Q: What surface of the target does the binder cover?

A: The target is a transcriptional regulator from Actinomycetes, possibly just one domain of it. The binder, a nanobody, covers a helix, the loop and short helical turn after it, and part of a nearby strand, a patch that mixes hydrophobic and acidic side chains. The structures and outcomes here all reflect a model's view of the interface, and none comes from a lab.

Q: The target sequence is: MNTYTARATREENWWTITVDEVPGLFTQAKRLDQIPSMVRDALTLFPEVETNPDQAQINVIPDPTYADKAAMVIKLQHASQAAQEKATAAAHATAKDFYHSGLTYRDIGKLLEVSFQHAQKLASTS

The starting nanobody is: QVQLVESGGGLVQAGGSLRLSCAASGSTGSVTKSGWYRQAPGKERELVAAISRLGITRYADSVKGRFTISRDNAKNTVYLQMNSLKPEDTAVYYCNFRFRDRSSGTLRFEDYWGKGTPVTVSS

The two are predicted to dock like this:
């Protein structure tokens, strides 16, 4: 199973596609999700390179203008999710510690800036 | 079985034009590509032009801008318009159709070749 690198450059309302491993292969698509099928179809014209176009793996790389900005957003979204998971774990651990130190749920809620009902839930779950 | 019938070859003066045709009979709905190859005496068979199922084309560098591949899917026919012919274009031209064989449960292709049509370009 061969892998191909399809580089997509935005030109007007189209993605223009070249493939690193196959010089001379050019195609285009309206949408990024169409690129694998367009490349597999074009590979049928290069049997000396690919004998099995339908099983070719197509790695689509949009030009850096779009790809880098999208990657930054995805990275920030993953960091936000990880931070939320850490905060939740810390809230549970801290609420339990405060409760075992003798604080009321009402005081725990004040300190953690949550309702006393939420503080009770945080401190009482195993 | 698939049968290929080529036509349109012959003798032409340099600078002239020819139009090759190749019709596939006994066709299937699974043509993955079709096109034209050529073989000059003492040389290996080389790609001239090909067209994919979705209409993407490939040309040899030596014929770009002079030759045009097209097809008529209703007739299972592929054409090669050859303009601005040069003596170096002299060769036997073979049409090719490639079909996907889906009967075995494995993905494989079958190539069919025409018998060849001679093209001679005189200076």
């Amino acid at each position: 199973m061969n892998t191909y690198t399809a580089r997509a450059t935005r030109e007007e309302n189209w993605w223009t596609i070249t493939v690193d491993e196959v010089p001379g292969l050019f195609t285009q698509a309206k949408r990024l999700d169409q690129i694998p099928s367009m490349v597999r179809d074009a590979l049928t014209l290069f049997p000396e390179v690919e004998t099995n176009p339908d099983q070719a793996q197509i790695n689509v790389i949009p030009d850096p203008t779009y790809a880098d900005k999208a990657a930054m957003v995805i990275k920030l979204q993953h960091a936000s999710q990880a931070a939320q998971e850490k905060a939740t774990a810390a809230a549970h651990a801290t609420a339990k510690d405060f409760y075992h130190s003798g604080l009321t749920y009402r005081d725990i809620g004040k300190l953690l800036e949550v309702s006393f009902q939420h503080a009770q839930k945080l401190a009482s779950t195993s | 079985q698939v049968q290929l019938v080529e036509s349109g070859g012959g003798l032409v003066q340099a600078g002239g034009s020819l139009r090759l045709s190749c019709a596939a009979s006994g066709s299937t709905g699974s043509v993955t590509k079709s096109g034209w190859y050529r073989q000059a005496p003492g040389k290996e068979r080389e790609l001239v032009a090909a067209i994919s199922r979705l209409g993407i084309t490939r040309y040899a560098d030596s014929v770009k801008g002079r030759f045009t591949i097209s097809r008529d899917n209703a007739k299972n026919t592929v054409y090669l318009q050859m303009n601005s012919l040069k003596p170096e274009d002299t060769a036997v031209y073979y049409c090719n159709f490639r079909f996907r064989d889906r009967s075995s449960g494995t993905l494989r292709f079958e190539d069919y070749w025409g018998k060849g049509t001679p093209v001679t370009v005189s200076s």

How do they meet?

A: With each chain numbered sequentially, the binder's CDR1 lies against target Thr44 and Leu45, its CDR2 runs from Asp41 to Glu48, and its CDR3 reaches Pro53 and Asp54. Every substitution is in the binder, and each candidate is built on and compared with the baseline, the best design so far.

Q: Is it correct to say that Arg58 to Met, in CDR2, outperforms the baseline?

A: Incorrect; it is predicted to underperform by a wide margin. Arg58 hydrogen-bonds to the backbone of target Leu45, rests against Leu45 and Phe46, and forms a salt bridge with Glu48. Methionine is long but supplies neither polar interaction, which may be why the candidate cannot be placed reliably on the target.

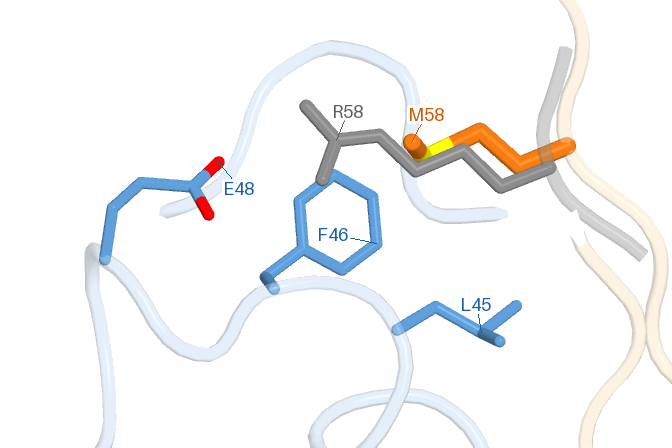
Binder Arg58 to Met, with the old side chain gray, the new one orange, and target Leu45, Phe46 and Glu48 blue. In every panel, a dashed line is a polar contact in that particular model; only those that persist from model to model count as bonds in the text.

Q: Do Ile51 to Leu, Arg53 to Lys, Leu54 to Ser and Arg58 to Lys, all in CDR2, make a weaker or stronger partner?

A: Much weaker, the prediction suggests. In the baseline, Ile51 grazes target Leu45, Arg53 and Leu54 make backbone hydrogen bonds to Asp41, and Arg58 bridges to Glu48. No dependable pose remains. Lysine keeps the charge at 58 but lacks arginine's broad hydrogen-bonding head, though none of the four substitutions can be singled out.

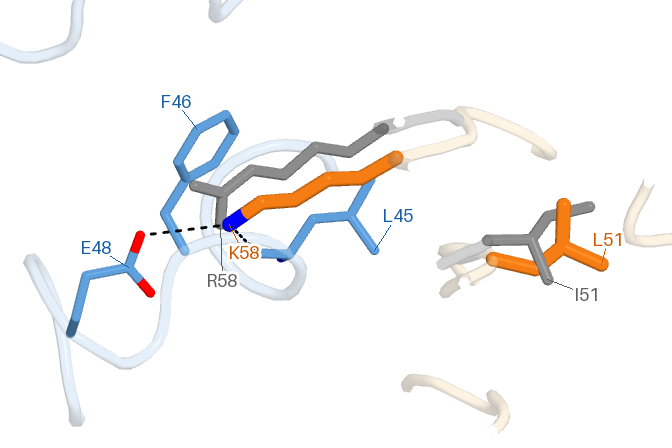
Arg58 to Lys and Ile51 to Leu, with target Leu45, Phe46 and Glu48.

Q: Does Leu54 to His enhance binding?

A: No, it reduces predicted binding. Leu54 lies against target Asp41 as well as bonding to it through the backbone, and with histidine the pose becomes uncertain. That bond needs no particular side chain, so the rigid, more polar ring may simply fit less well.

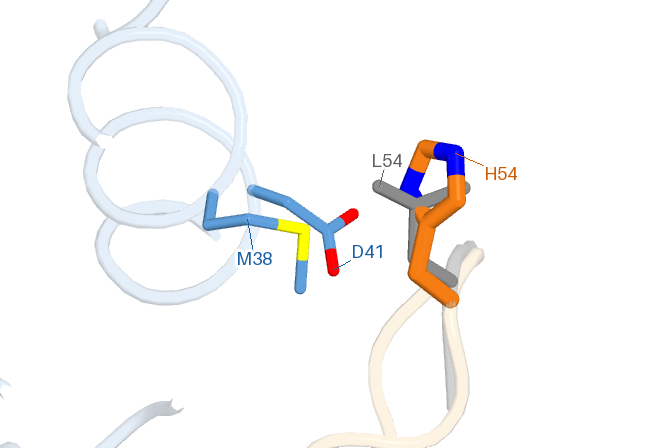
Leu54 to His, with target Met38 and Asp41.

Q: With Thr32 to Leu and Lys33 to Arg in CDR1, plus Leu107 to Ile and Phe109 to Asn in CDR3, would the binder lose grip?

A: No, its modelled grip would tighten, and this becomes the baseline. Position 32 goes from a backbone hydrogen bond with target Thr44 to a faint contact, while position 33 shifts from Leu45 to Thr44. Position 107 gives up glancing contacts with Asn52, Asp54 and Gln55, position 109 leaves Pro53, and binder Ile56 stops resting on Asp41. These are mostly losses, so the contacts do not explain the improvement, and the credit belongs to the set.

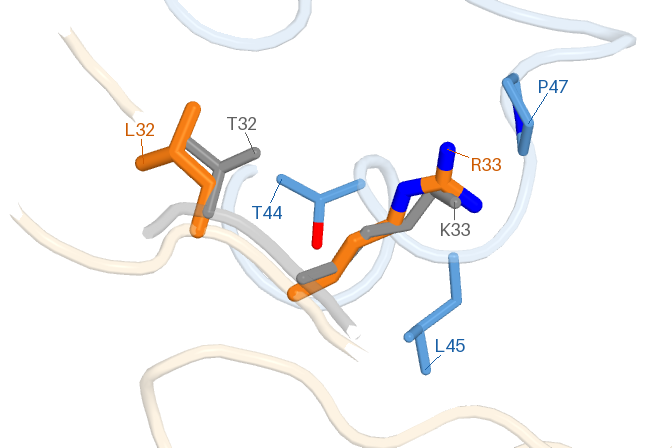
Lys33 to Arg and Thr32 to Leu, with target Thr44, Leu45 and Pro47.

Q: Would you keep or drop the combination of Leu32 to Glu, Ser52 to Leu, Thr57 to Asp and Arg98 to Lys?

A: Drop it; predicted binding suffers. The binder adopts a different pose, with Glu32 against target Met38 instead of near Thr44, and Lys98 against Asp41 instead of near Thr51. Asp57 loses a faint contact with Leu45. Leu52 still meets Leu45 but cannot make serine's hydrogen bond to Asp41. That loss and two new acids near an acidic surface are plausible causes, but their effects cannot be separated.

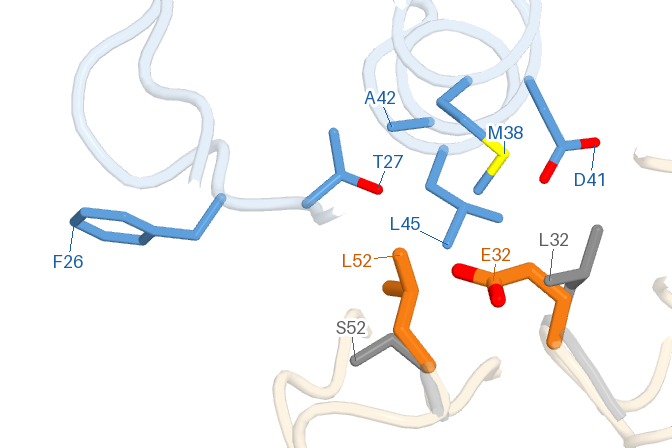
Ser52 to Leu and Leu32 to Glu, with the old binder laid onto the new pose near target Met38, Asp41 and Leu45.

Q: Would Arg58 to His be a gain or a loss?

A: A large predicted loss, with no trustworthy pose. Histidine can hydrogen-bond, but it is shorter than arginine and mostly uncharged, so it probably cannot engage both the backbone of target Leu45 and the carboxylate of Glu48.

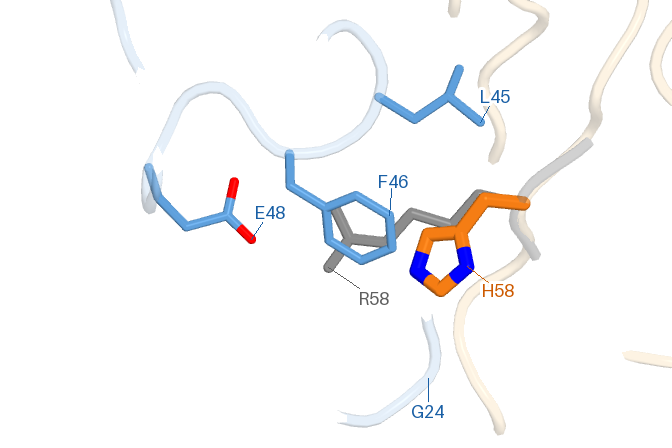
Arg58 to His, with target Gly24, Leu45, Phe46 and Glu48.

Q: Is it correct that Leu32 to Ile outperforms the baseline?

A: Incorrect; predicted performance is on par, and Leu32 stays. Isoleucine sits against target Thr44, which leucine only brushes, but the closer contact brings no clear benefit. Either hydrophobic shape seems acceptable.

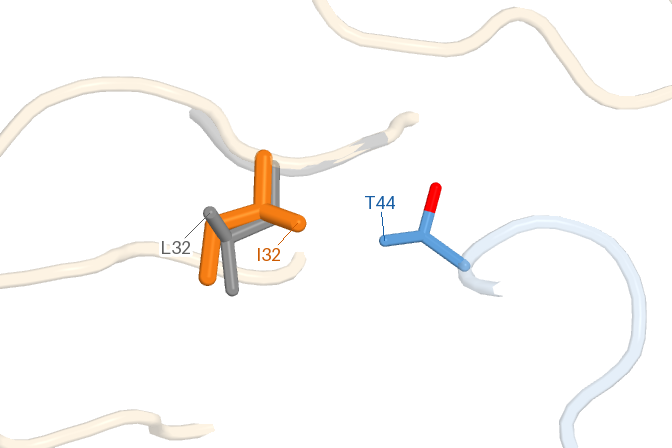
Leu32 to Ile, with target Thr44.

Q: Is the Arg58 to Val candidate a weaker or stronger partner?

A: Far weaker, as modelled, and its placement is unreliable. Valine is too short to be likely to reproduce the packing against target Leu45 and Phe46, and it has no polar group for the Leu45 backbone or Glu48. With the methionine and histidine results, this suggests the site needs reach, charge and hydrogen bonding together.

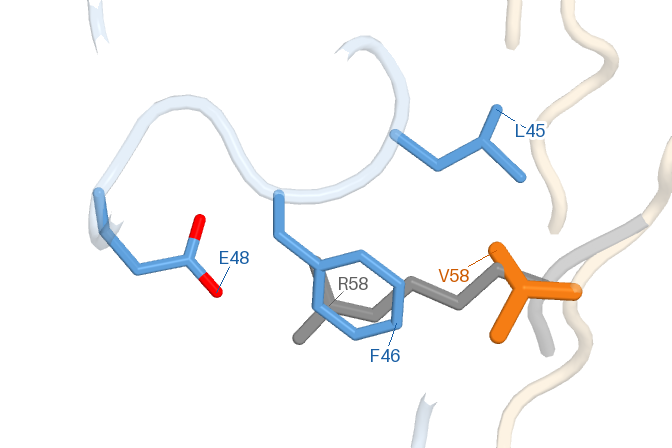
Arg58 to Val, with target Leu45, Phe46 and Glu48.

Q: Does Arg33 to Glu enhance binding?

A: No, it sharply reduces predicted binding. Arg33 lies against target Thr44, whereas glutamate leaves no convincing pose. Both lysine and arginine are accommodated here, so the likely trouble is a negative charge near the end of a helix, where backbone carbonyls are exposed, on an already acidic patch.

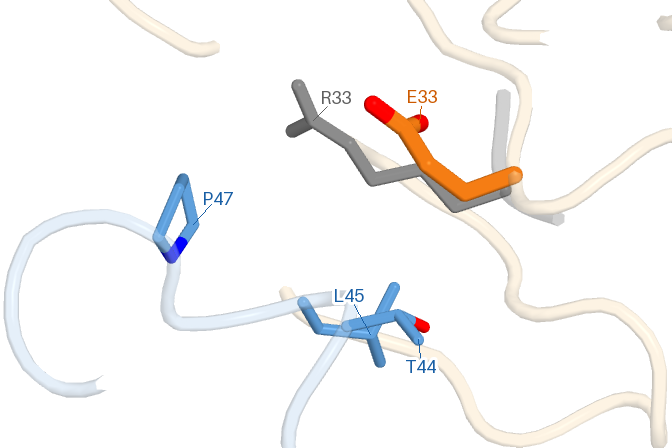
Arg33 to Glu, with target Thr44, Leu45 and Pro47.

Q: With Gly55 to Arg, in CDR2, would the binder lose grip?

A: No, its expected grip stays about the same, and Gly55 remains. Glycine just skims target Asp41, while arginine finds no lasting partner, and binder Ile56 loses contact with Thr27. An extra positive charge apparently does little unless it is positioned to meet an acid.

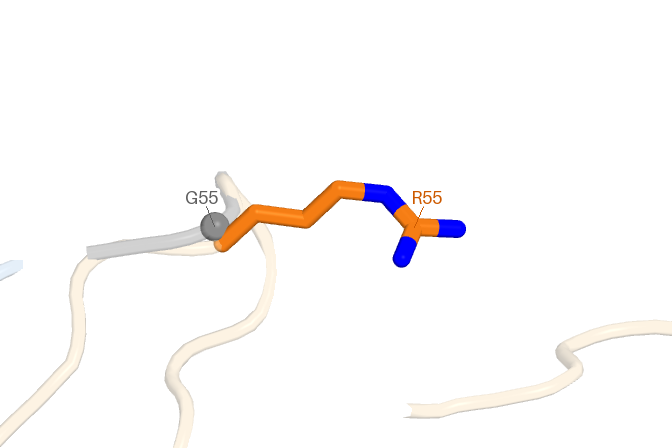
Gly55 to Arg, with no target residue close enough to be drawn.

Q: Would you keep or drop Ser52 to Lys, Leu54 to Ile, Gly55 to Asn and Ile56 to Pro, made together?

A: Drop them; predicted binding suffers badly. In the baseline, Ser52 and Leu54 hydrogen-bond to target Asp41, Leu54 also meets Met38, Gly55 skims Asp41, and Ile56 covers Thr27, Ala42 and Leu45. The candidate has no credible pose. Lysine may crowd the space serine fills, and proline may distort the loop, but neither is tested alone.

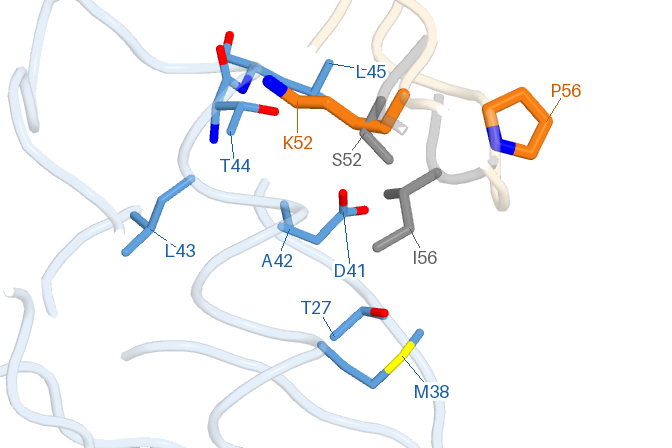
Ile56 to Pro and Ser52 to Lys, laid onto the earlier pose near target Thr27, Asp41, Ala42 and Leu45.

Q: Would Arg98 to Phe, in CDR3, be a gain or a loss?

A: A predicted gain, and Phe98 joins the baseline. Both side chains make only slight contact with target Thr51. Elsewhere, binder Arg33 gains packing against Leu45 and Ile56 no longer meets Thr27. The ring may help seat the neighboring loops, but its own contacts do not account for the result.

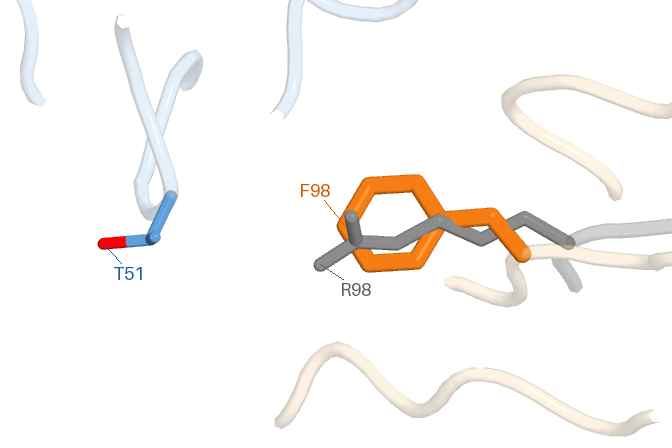
Arg98 to Phe, with target Thr51.

Q: Is it correct that Ala50 to Tyr, at the start of CDR2, outperforms the baseline?

A: Incorrect; it underperforms in the prediction. Alanine hardly reaches target Leu45, while tyrosine presses against Leu45 and Pro47. More contact is not necessarily a better fit: the ring may crowd an area already served by binder Arg33 and Arg58.

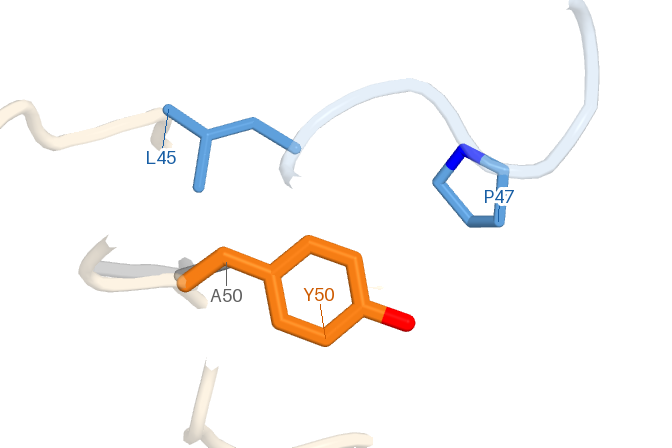
Ala50 to Tyr, with target Leu45 and Pro47.

Q: Is the Thr57 to Lys candidate a weaker or stronger partner?

A: Apparently neither, by the prediction, so Thr57 stays. Both residues only graze target Leu45. This CDR2 side chain probably points away from the interface, where added length and charge matter little.

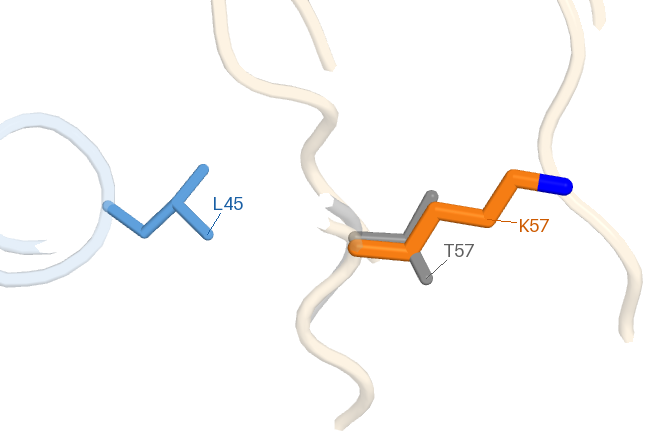
Thr57 to Lys, with target Leu45.

Q: Does Ile56 to Leu enhance binding?

A: Yes, it enhances predicted binding and is carried forward. Isoleucine contacts target Ala42 and Leu45, while leucine keeps only Ala42. In CDR3, however, Phe98 now rests on Pro53 and Asn109 hydrogen-bonds to Asp54. Moving the side chain's branch farther from the backbone may let the binder settle so that CDR3 engages more closely.

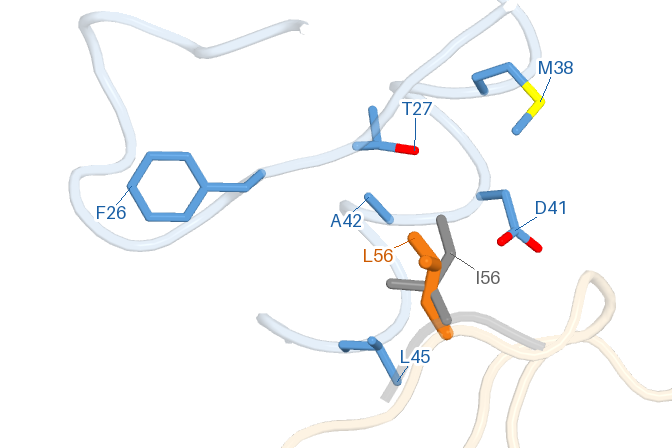
Ile56 to Leu, with target Phe26, Thr27, Met38, Asp41, Ala42 and Leu45.

Q: With Ile51 to Leu alone, would the binder lose grip?

A: No, its computed grip stays about the same, and Ile51 is retained. Either residue merely brushes target Leu45. This suggests the other substitutions drive the loss in the earlier CDR2 set containing Leu51, although the baseline differs.

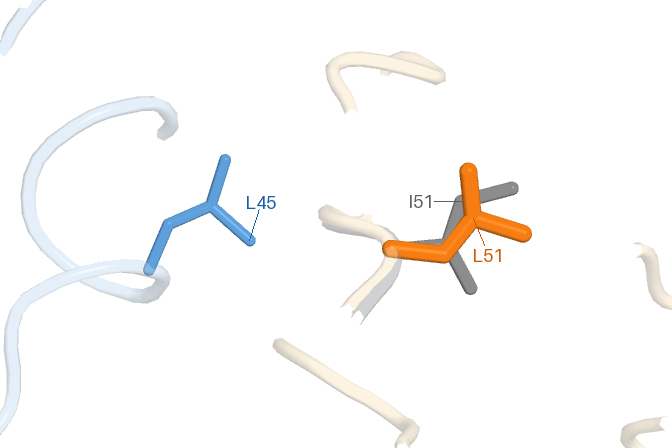
Ile51 to Leu, with target Leu45.

Q: Which design comes out best overall?

A: The one carrying Thr32 to Leu, Lys33 to Arg, Ile56 to Leu, Arg98 to Phe, Leu107 to Ile and Phe109 to Asn. It is predicted to bind far better than the start, though confidence in its interface is only moderate.

Its sequence is: QVQLVESGGGLVQAGGSLRLSCAASGSTGSVLRSGWYRQAPGKERELVAAISRLGLTRYADSVKGRFTISRDNAKNTVYLQMNSLKPEDTAVYYCNFFFRDRSSGTIRNEDYWGKGTPVTVSS

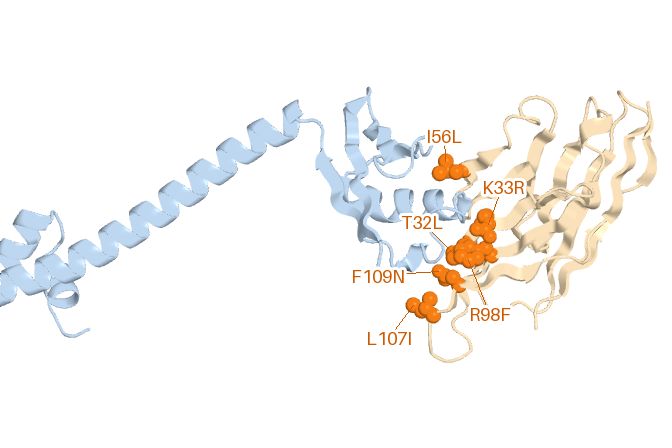
The final complex, with the target pale blue, the binder pale orange, and side chains that differ from the start as orange spheres.

Q: What does this target want from a binder?

A: The predictions favor precise polar contacts around the hydrophobic patch at target Leu45. Binder Arg58 has the strongest support, tying together Leu45, Phe46 and Glu48. Binder Arg33 covers Thr44, Leu45 and Pro47 and bonds to the Thr44 backbone, while Leu32 adds a backbone hydrogen bond to that same threonine.

At target Asp41, the favored arrangement is a small hydrogen-bonding serine at binder position 52, backed by the backbone of 53 and 54. Leucines suit 54 and 56, against target Met38 and Ala42 respectively. In CDR3, the aromatic Phe98 meets target Pro53, while Arg100 forms a salt bridge and Asn109 a hydrogen bond with Asp54.

Binder positions 51, 55 and 57 tolerate the single substitutions tried, without benefit. The predictions argue against replacing Arg58, placing an acid at 33, putting a bulky ring at 50 or histidine at 54, and rebuilding much of CDR2 at once.